Researcher: The target is a bacteriocin immunity protein from Pediococcus, or possibly one domain of it. The binder is a nanobody, numbered sequentially rather than by an antibody scheme.

Target sequence: MKKADLINAIDETYKDEEVKKNPDIREFLLKFAQQLSEGRDVGLISVKLSNAITDYSLKNDFIIPKALSDLYAIAAKNAEKYRGIMSTNIWL

Starting nanobody: EVQLVESGGGVVQPGGSLRLSCAASGFTYTIIVMYWYRQAAGIERELIASIRNDGGTSYVKSVKGRFTISRDNSENTMYLQMNSLRAEDTGLYYCATQTFNTKYNIMSGHWGQGTLVTVSS

Here is the predicted structure of the unmutated complex.
């Protein structure tokens, strides 16, 4: 996945009406978009974003905005590819 | 329907060990994170350990170094090895999961019924 594609997905999620009302979600979305813009690795940020979404979900009794679930699908798919590369490089 | 069944609870002396199991069945979704919680009388449930589908683990400070969470993906079973048990570890231990339905992009959670651990002389 290209960096621009992930930034666009985060931006679409940021505009969601339920997400607009939630400062905790907006905070981590903005953080990760900024890190991508600064040149951080897309795979690494996808891992961190997917973890942030599951952590938020846990804290909210597994109730999250649909837009955030859609973003999770994107981030998790890219994170799975990144983790596979790390495993090939002799990780435990 | 996802079902979680805990087992392995019981009565042990301080300093003893127990191994809890959480068997998950009925999968129509991807299990993305599995958790152990515990609940002492009169207290809200406490998250004590987690394991993600990539093997990443997390523990609360009070159990780190004494408890080890692990996962057997071939059997869809999660384990909690509890060593050096203390009286304050007494409580009802629950497993929980977070699942993701990739067809509809739905995130859900599931709870087990709990297994009782009593640490007593």
């Amino acid at each position: 996945m290209k960096k621009a594609d992930l930034i666009n997905a985060i931006d679409e999620t940021y505009k969601d009406e339920e997400v607009k009302k939630n400062p905790d979600i907006r905070e981590f979305l903005l953080k990760f978009a900024q890190q991508l813009s600064e040149g951080r690795d897309v795979g690494l940020i996808s891992v961190k974003l997917s973890n942030a979404i599951t952590d938020y979900s846990l804290k909210n009794d597994f109730i999250i905005p649909k837009a955030l679930s859609d973003l999770y699908a994107i981030a998790a798919k890219n994170a799975e590819k990144y983790r596979g590369i790390m495993s090939t490089n002799i990780w435990l | 329907e996802v079902q979680l069944v805990e087992s392995g609870g019981g009565v042990v002396q301080p300093g003893g060990s127990l191994r809890l199991s959480c068997a998950a069945s009925g999968f129509t979704y991807t299990i993305i994170v599995m958790y152990w919680y515990r609940q002492a009388a009169g207290i809200e449930r406490e998250l004590i350990a987690s394991i993600r589908n990539d093997g990443g683990t997390s523990y609360v400070k009070s159990v780190k170094g004494r408890f080890t969470i692990s996962r057997d993906n071939s059997e869809n079973t999660m384990y909690l090895q509890m060593n050096s048990l203390r009286a304050e570890d007494t409580g009802l231990y629950y497993c929980a999961t977070q699942t993701f339905n990739t067809k509809y992009n739905i995130m859900s959670g599931h709870w087990g019924q709990g297994t009782l651990v009593t640490v007593s002389s």

Where does it sit?

Modeller: On a largely helical surface, where the target's hydrophobic Leu58, Phe62, Ile64 and Tyr72 lie among polar residues such as Asn51, Thr54, Ser57 and Asp70. All structures and shifts in binding here come from computation, not measurement.

Researcher: Call the best design at each point the parent sequence. Does the nanobody mutant Arg52→His/Asp54→Thr retain less affinity than its parent?

Modeller: No, it is predicted to retain about the same. In CDR2, Arg52 rests against target Asn51, whereas histidine only grazes Asn51 and Arg83. Threonine keeps Asp54's packing against target Arg83 but loses its salt bridge, suggesting that this charge pair is dispensable. The parent sequence stays.

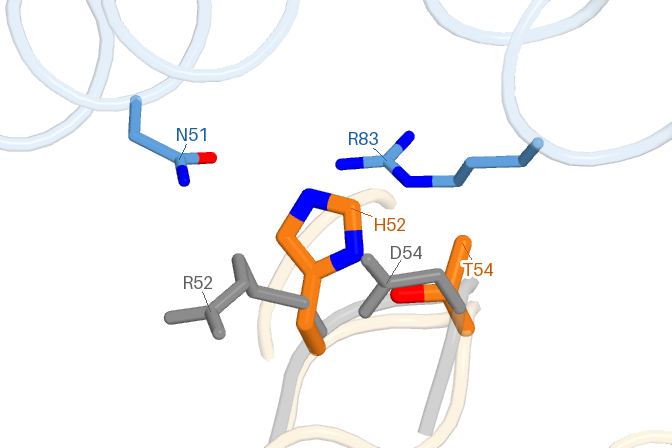
Arg52→His/Asp54→Thr near target Asn51 and Arg83, with old side chains gray, new ones orange and target residues blue. Here and below, any dashes link polar atoms that lie close in one sampled model; the discussion ignores those that don't recur across predictions.

Researcher: Describe how Phe100→Ile binds compared with the parent sequence.

Modeller: It binds more weakly in the prediction. This CDR3 phenylalanine lies against target Tyr72 and Ala73, while isoleucine reaches only Tyr72. The broad ring probably covers the helix better, and new packing by binder Tyr35 and Met107 does not compensate.

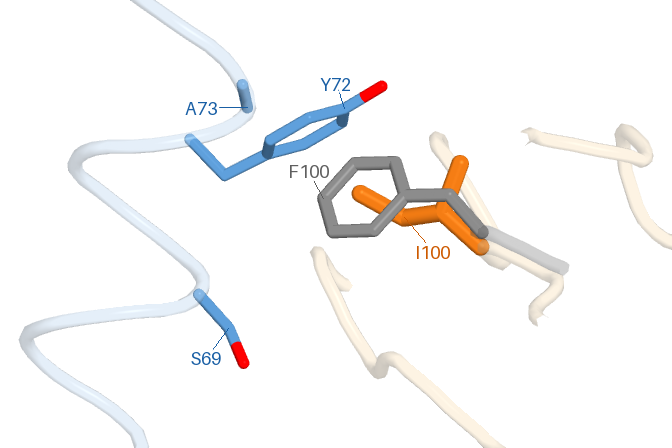
Phe100→Ile beside target Ser69, Tyr72 and Ala73.

Researcher: Say whether Gly109→Asp raises binding.

Modeller: It doesn't; predicted binding falls sharply. Gly109 in CDR3 just brushes target Phe62. The mutant has no reliable pose, so its contacts are unknown, but a side chain may crowd this spot or restrict a backbone shape that glycine allows.

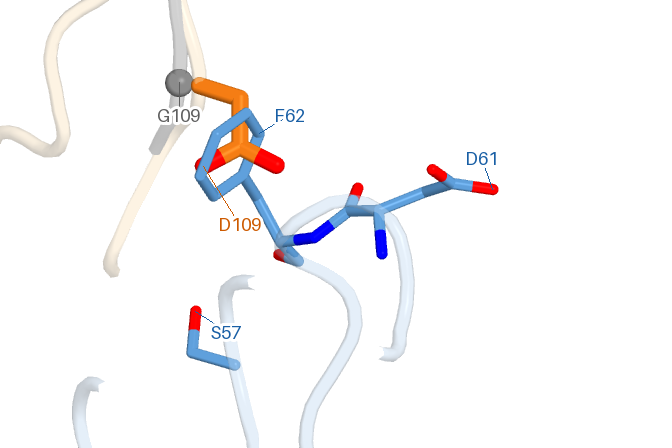
Gly109→Asp laid onto the parent's pose, with target Ser57, Asp61 and Phe62.

Researcher: Does Ile32→Leu/Gln98→Leu loosen the hold on the target?

Modeller: Yes, the modelled hold is reduced. Either residue at CDR1 position 32 contacts target Tyr72. Gln98 in CDR3 packs against target Thr54 and Phe62 and hydrogen-bonds to Ser57 and the Thr54 backbone. Leucine keeps the packing but cannot form those bonds, a plausible cost, though the pair leaves the cause open.

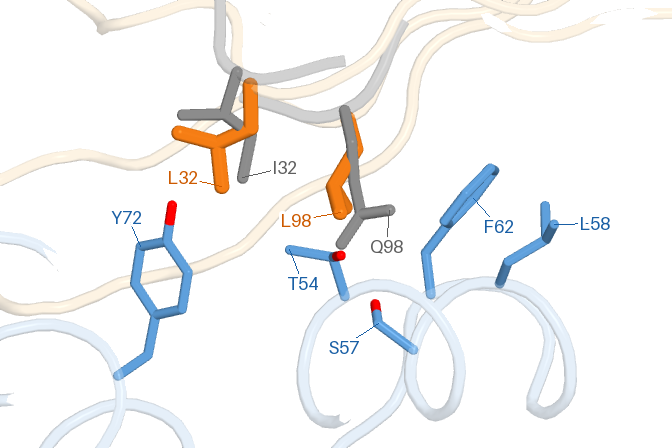
Ile32→Leu/Gln98→Leu with target Thr54, Ser57, Phe62 and Tyr72.

Researcher: Claim: Gly109→Gln makes a better binder than the parent sequence. Agree or disagree?

Modeller: Disagree; it is predicted to bind far worse. Glutamine presses on target Phe62, which glycine only skims, and the nanobody shifts. CDR1 gains contacts with target Thr54, Trp91 and Leu92, but binder Gln98 loses its bond to the Thr54 backbone. Since a neutral replacement also suffers, glycine's small size or flexibility probably matters.

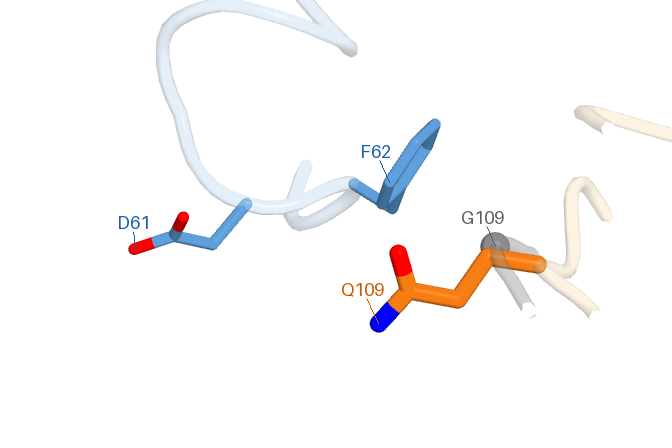
Gly109→Gln beside target Asp61 and Phe62.

Researcher: Does Asp54→Phe/Asn105→His retain less affinity than the parent sequence?

Modeller: No, its predicted affinity is higher, and it becomes the parent sequence. The pose shifts, and binder position 54 trades its salt bridge with target Arg83 for packing against Ala79 and Glu80. In CDR3, His105 keeps asparagine's hydrogen bond and packing with target Asp70, adding a backbone hydrogen bond to Ser69 and contact with Ser69 and Ala73. Rings may settle well over small helix residues, but neither change can be credited alone.

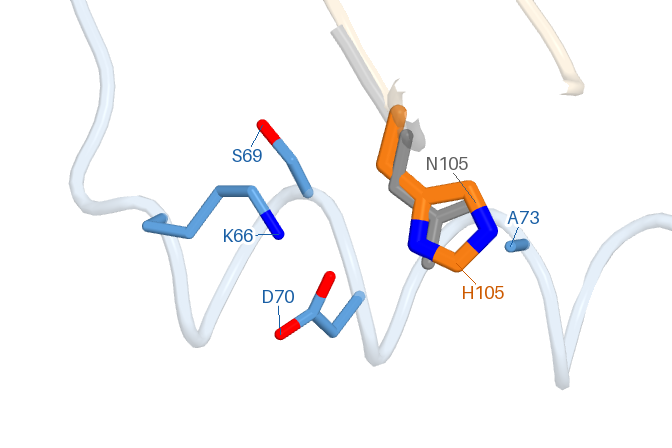
Asn105→His with target Lys66, Ser69, Asp70 and Ala73.

Researcher: How does Met107→Ser bind compared with this new parent?

Modeller: Far more weakly, by prediction. Met107 in CDR3 nestles against target Ile64 and Tyr72, while the mutant cannot be placed with confidence. Serine is probably too short and polar to fill that hydrophobic patch.

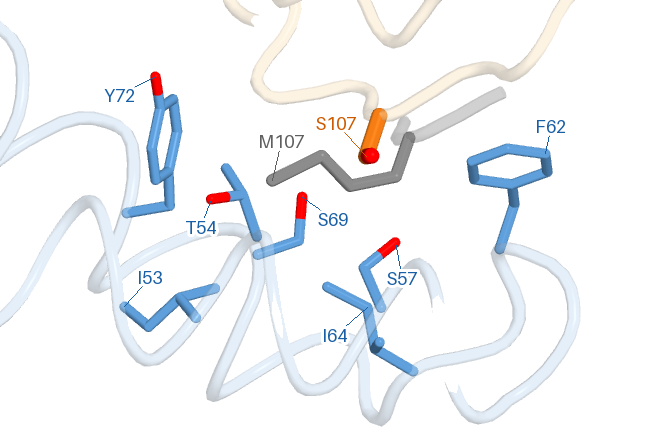
Met107→Ser among target Ile53, Phe62, Ile64 and Tyr72.

Researcher: Does Thr57→Phe/Gln98→Leu raise binding?

Modeller: It doesn't; it lowers computed binding. Neither residue at CDR2 position 57 touches the target consistently. Leu98 again lacks the hydrogen bonds to target Thr54 and Ser57, and binder His105 loses its backbone bond to target Ser69. Those polar losses are the likeliest explanation.

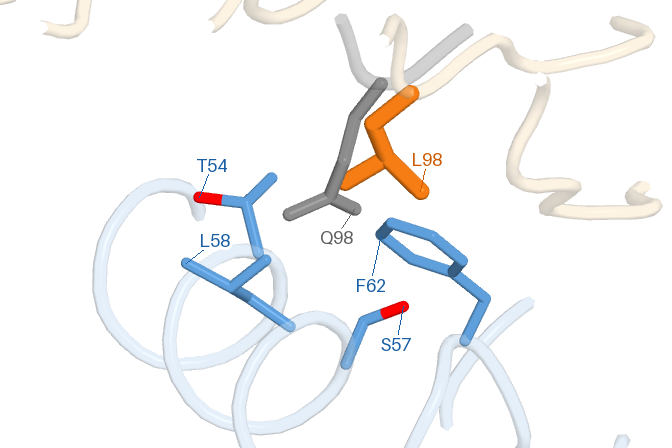
Gln98→Leu with target Thr54, Ser57, Leu58 and Phe62.

Researcher: Does Arg52→Asn reduce how well the nanobody holds on?

Modeller: No, the predicted hold becomes firmer, and this mutant is now the parent sequence. Arginine, in the outgoing parent, contacts target Asn51, hydrogen-bonds to Thr54 and forms a salt bridge with Asp55. Asparagine exchanges all that for a hydrogen bond to target Asn51. The pose moves, bringing binder Ser58 against target Trp91 and binder Met107 against target Phe62, so the shorter side chain may let the whole interface seat better.

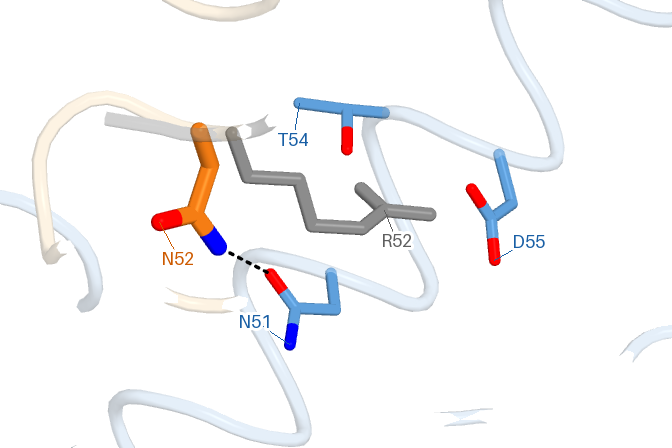
Arg52→Asn near target Asn51, Thr54 and Asp55.

Researcher: Claim: Ser108→Val improves on the parent sequence. Do you agree?

Modeller: I disagree; it is expected to bind worse. Both residues at this CDR3 position merely graze target Phe62, so their own contacts explain little. Neighbouring Met107 loses its packing against Phe62, hinting that branched valine disturbs the loop.

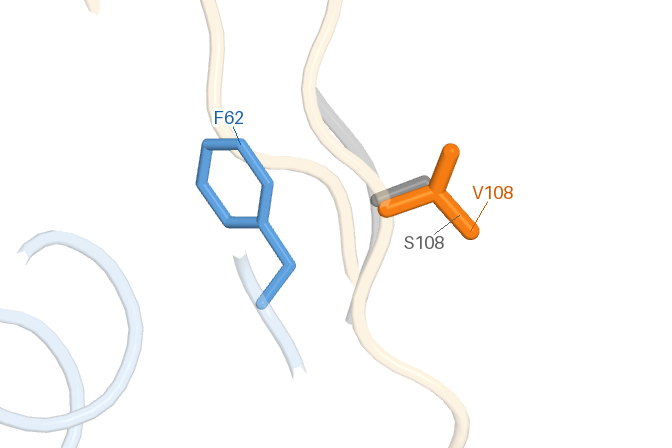
Ser108→Val beside target Phe62.

Researcher: Does Phe54→Asp/Gln98→Leu keep less affinity than the parent sequence?

Modeller: Yes, far less in the prediction. Aspartate recovers the salt bridge with target Arg83 but gives up the ring's packing against target Ser50, Ala76, Ala79 and Glu80. Leucine forfeits glutamine's hydrogen bonds. As the pose shifts, binder Asn52, Ser58 and His105 lose interactions too. The salt bridge and some added packing elsewhere apparently cannot offset these combined losses.

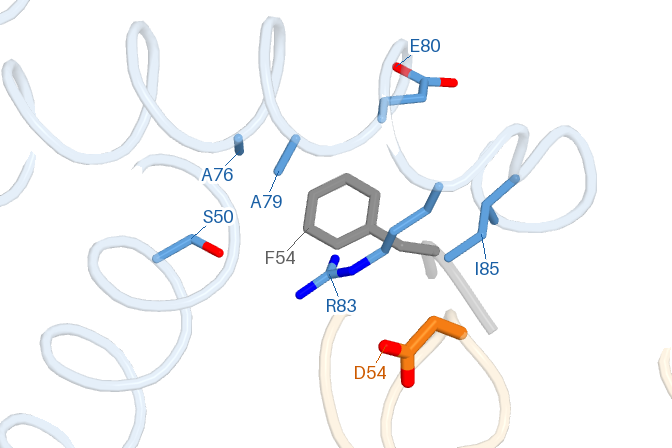
Phe54→Asp with target Ser50, Ala76, Ala79, Glu80 and Arg83.

Researcher: Describe how Gln98→Ile compares with the parent sequence.

Modeller: Its modelled binding is far weaker. Isoleucine keeps contact with target Phe62 but loses the packing against Thr54 and the hydrogen bonds to Thr54 and Ser57. Binder Met107 also comes off Phe62. This single change shows that position 98 matters, probably because glutamine's reach and amide suit the polar groups there.

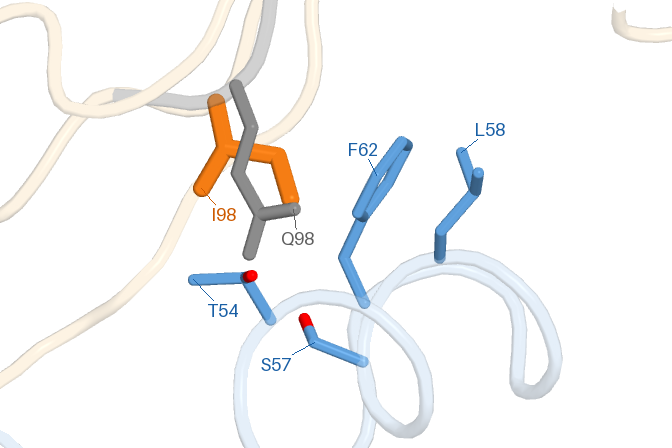
Gln98→Ile with target Thr54, Ser57, Leu58 and Phe62.

Researcher: Say whether Phe54→Met/Gln98→Phe strengthens binding.

Modeller: It doesn't; predicted binding drops steeply. Methionine leaves the helical patch that Phe54 covers and only skims target Gly84. Phe98 contacts target Thr54, Phe62 and Tyr72 without glutamine's hydrogen bonds. In the altered pose, binder Tyr35 and Tyr37 gain interactions while Val33 and Asn52 lose theirs. Either change could be responsible, or both.

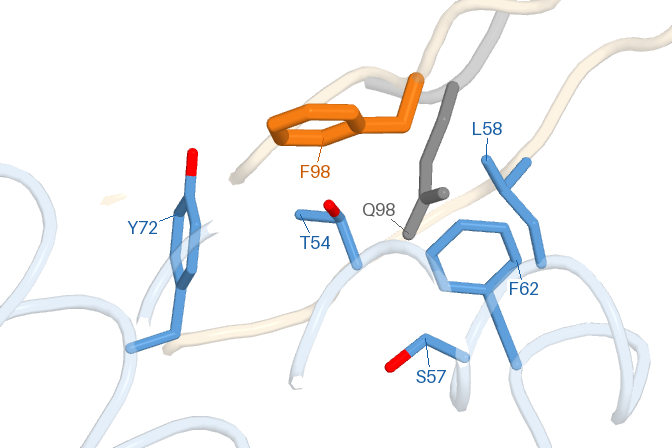
Gln98→Phe among target Thr54, Ser57, Phe62 and Tyr72.

Researcher: Does Ser58→Thr/Gln98→Leu weaken the hold?

Modeller: Yes, the computed hold is greatly reduced. Ser58 in CDR2 lies against target Asn89 and Trp91, whereas threonine makes no lasting contact. Glutamine's hydrogen bonds vanish, the pose shifts, and binder His105 and Met107 lose some of their interactions. How much is due to threonine is unclear.

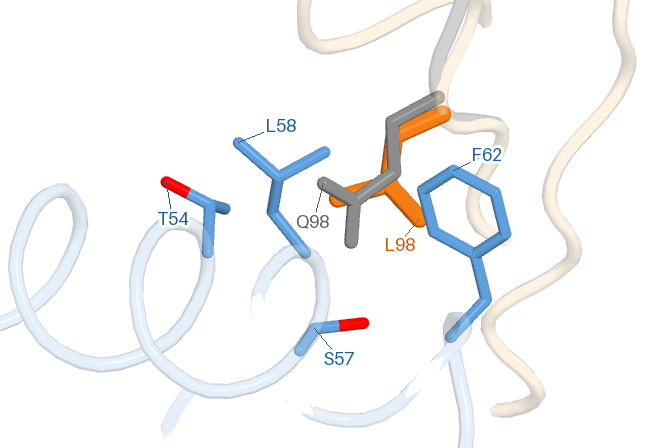
Gln98→Leu beside target Thr54, Ser57, Leu58 and Phe62.

Researcher: Claim: Thr57→Ile/Gln98→Leu binds better than the parent sequence. Agree or disagree?

Modeller: Disagree; it is predicted to bind worse. In this parent, binder Thr57 pairs backbone to backbone with target Ser87 and Asn89 and hydrogen-bonds to Thr88. Isoleucine, which has no hydroxyl, scarcely meets that strand. Leu98 again packs without hydrogen bonding, so both changes may contribute.

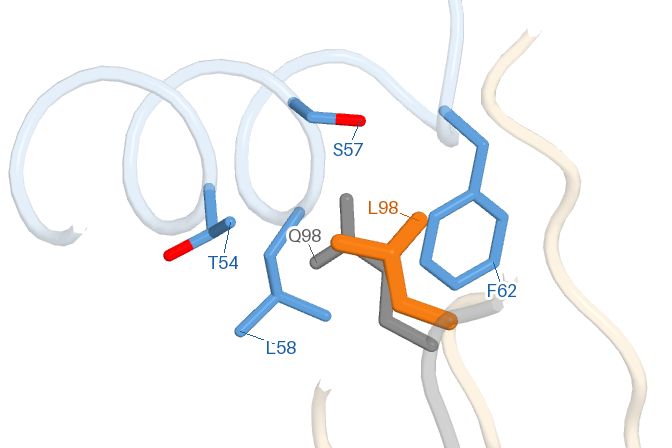
Gln98→Leu near target Thr54, Ser57, Leu58 and Phe62.

Researcher: Does Ser58→Asp retain less affinity than the parent sequence?

Modeller: No, predicted affinity is about the same, and the parent stays. Aspartate loses serine's contact with target Asn89 and Trp91, while binder Phe54 gains contact with target Arg83. Either these balance or serine's packing contributes little.

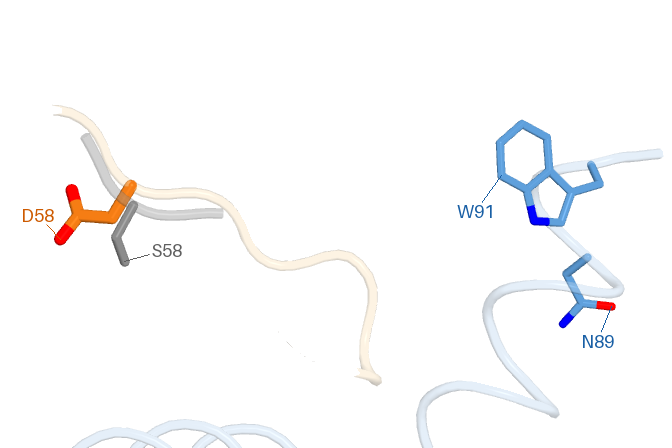
Ser58→Asp beside target Asn89 and Trp91.

Researcher: Which design is best overall?

Modeller: The one carrying Arg52→Asn/Asp54→Phe/Asn105→His. It is predicted to bind far better than the starting nanobody, with a confidently modelled interface.

Its sequence: EVQLVESGGGVVQPGGSLRLSCAASGFTYTIIVMYWYRQAAGIERELIASINNFGGTSYVKSVKGRFTISRDNSENTMYLQMNSLRAEDTGLYYCATQTFNTKYHIMSGHWGQGTLVTVSS

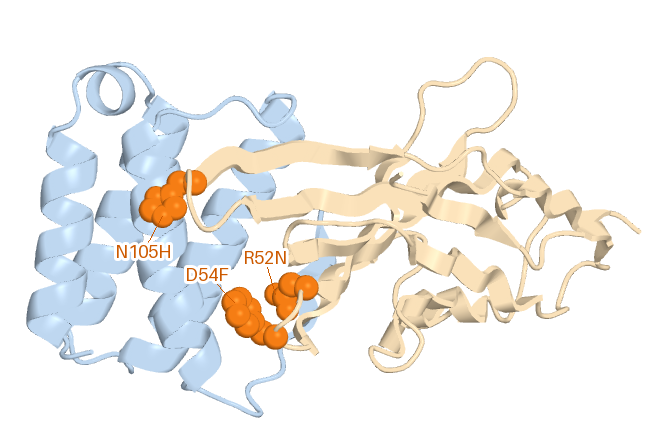
The final complex, with the target pale blue, the nanobody pale orange and side chains that differ from the start as orange spheres.

Researcher: What does this target want from a binder?

Modeller: The predictions favor a CDR3 that combines hydrogen bonding with hydrophobic cover. That means glutamine at 98 for target Thr54 and Ser57, an aromatic ring at 100 over target Tyr72 and Ala73, and a long nonpolar methionine at 107 against target Phe62, Ile64 and Tyr72. Histidine at 105, by target Ser69 and Asp70, is favored together with phenylalanine at 54, over target Ala76 and Ala79.

In CDR2 they favor a short amide at 52, facing target Asn51. In the resulting pose, binder Thr57 and Tyr59 pair their backbones with the target strand from Ser87 to Trp91, supported by framework Leu47 and Lys64, although no mutant isolates that pairing.

They disfavor hydrophobic replacements for binder Gln98, a small polar residue at 107, valine at 108, and aspartate or glutamine in place of Gly109. Nor do they reward keeping a salt bridge for its own sake: both improvements give one up while gaining packing and hydrogen bonding elsewhere.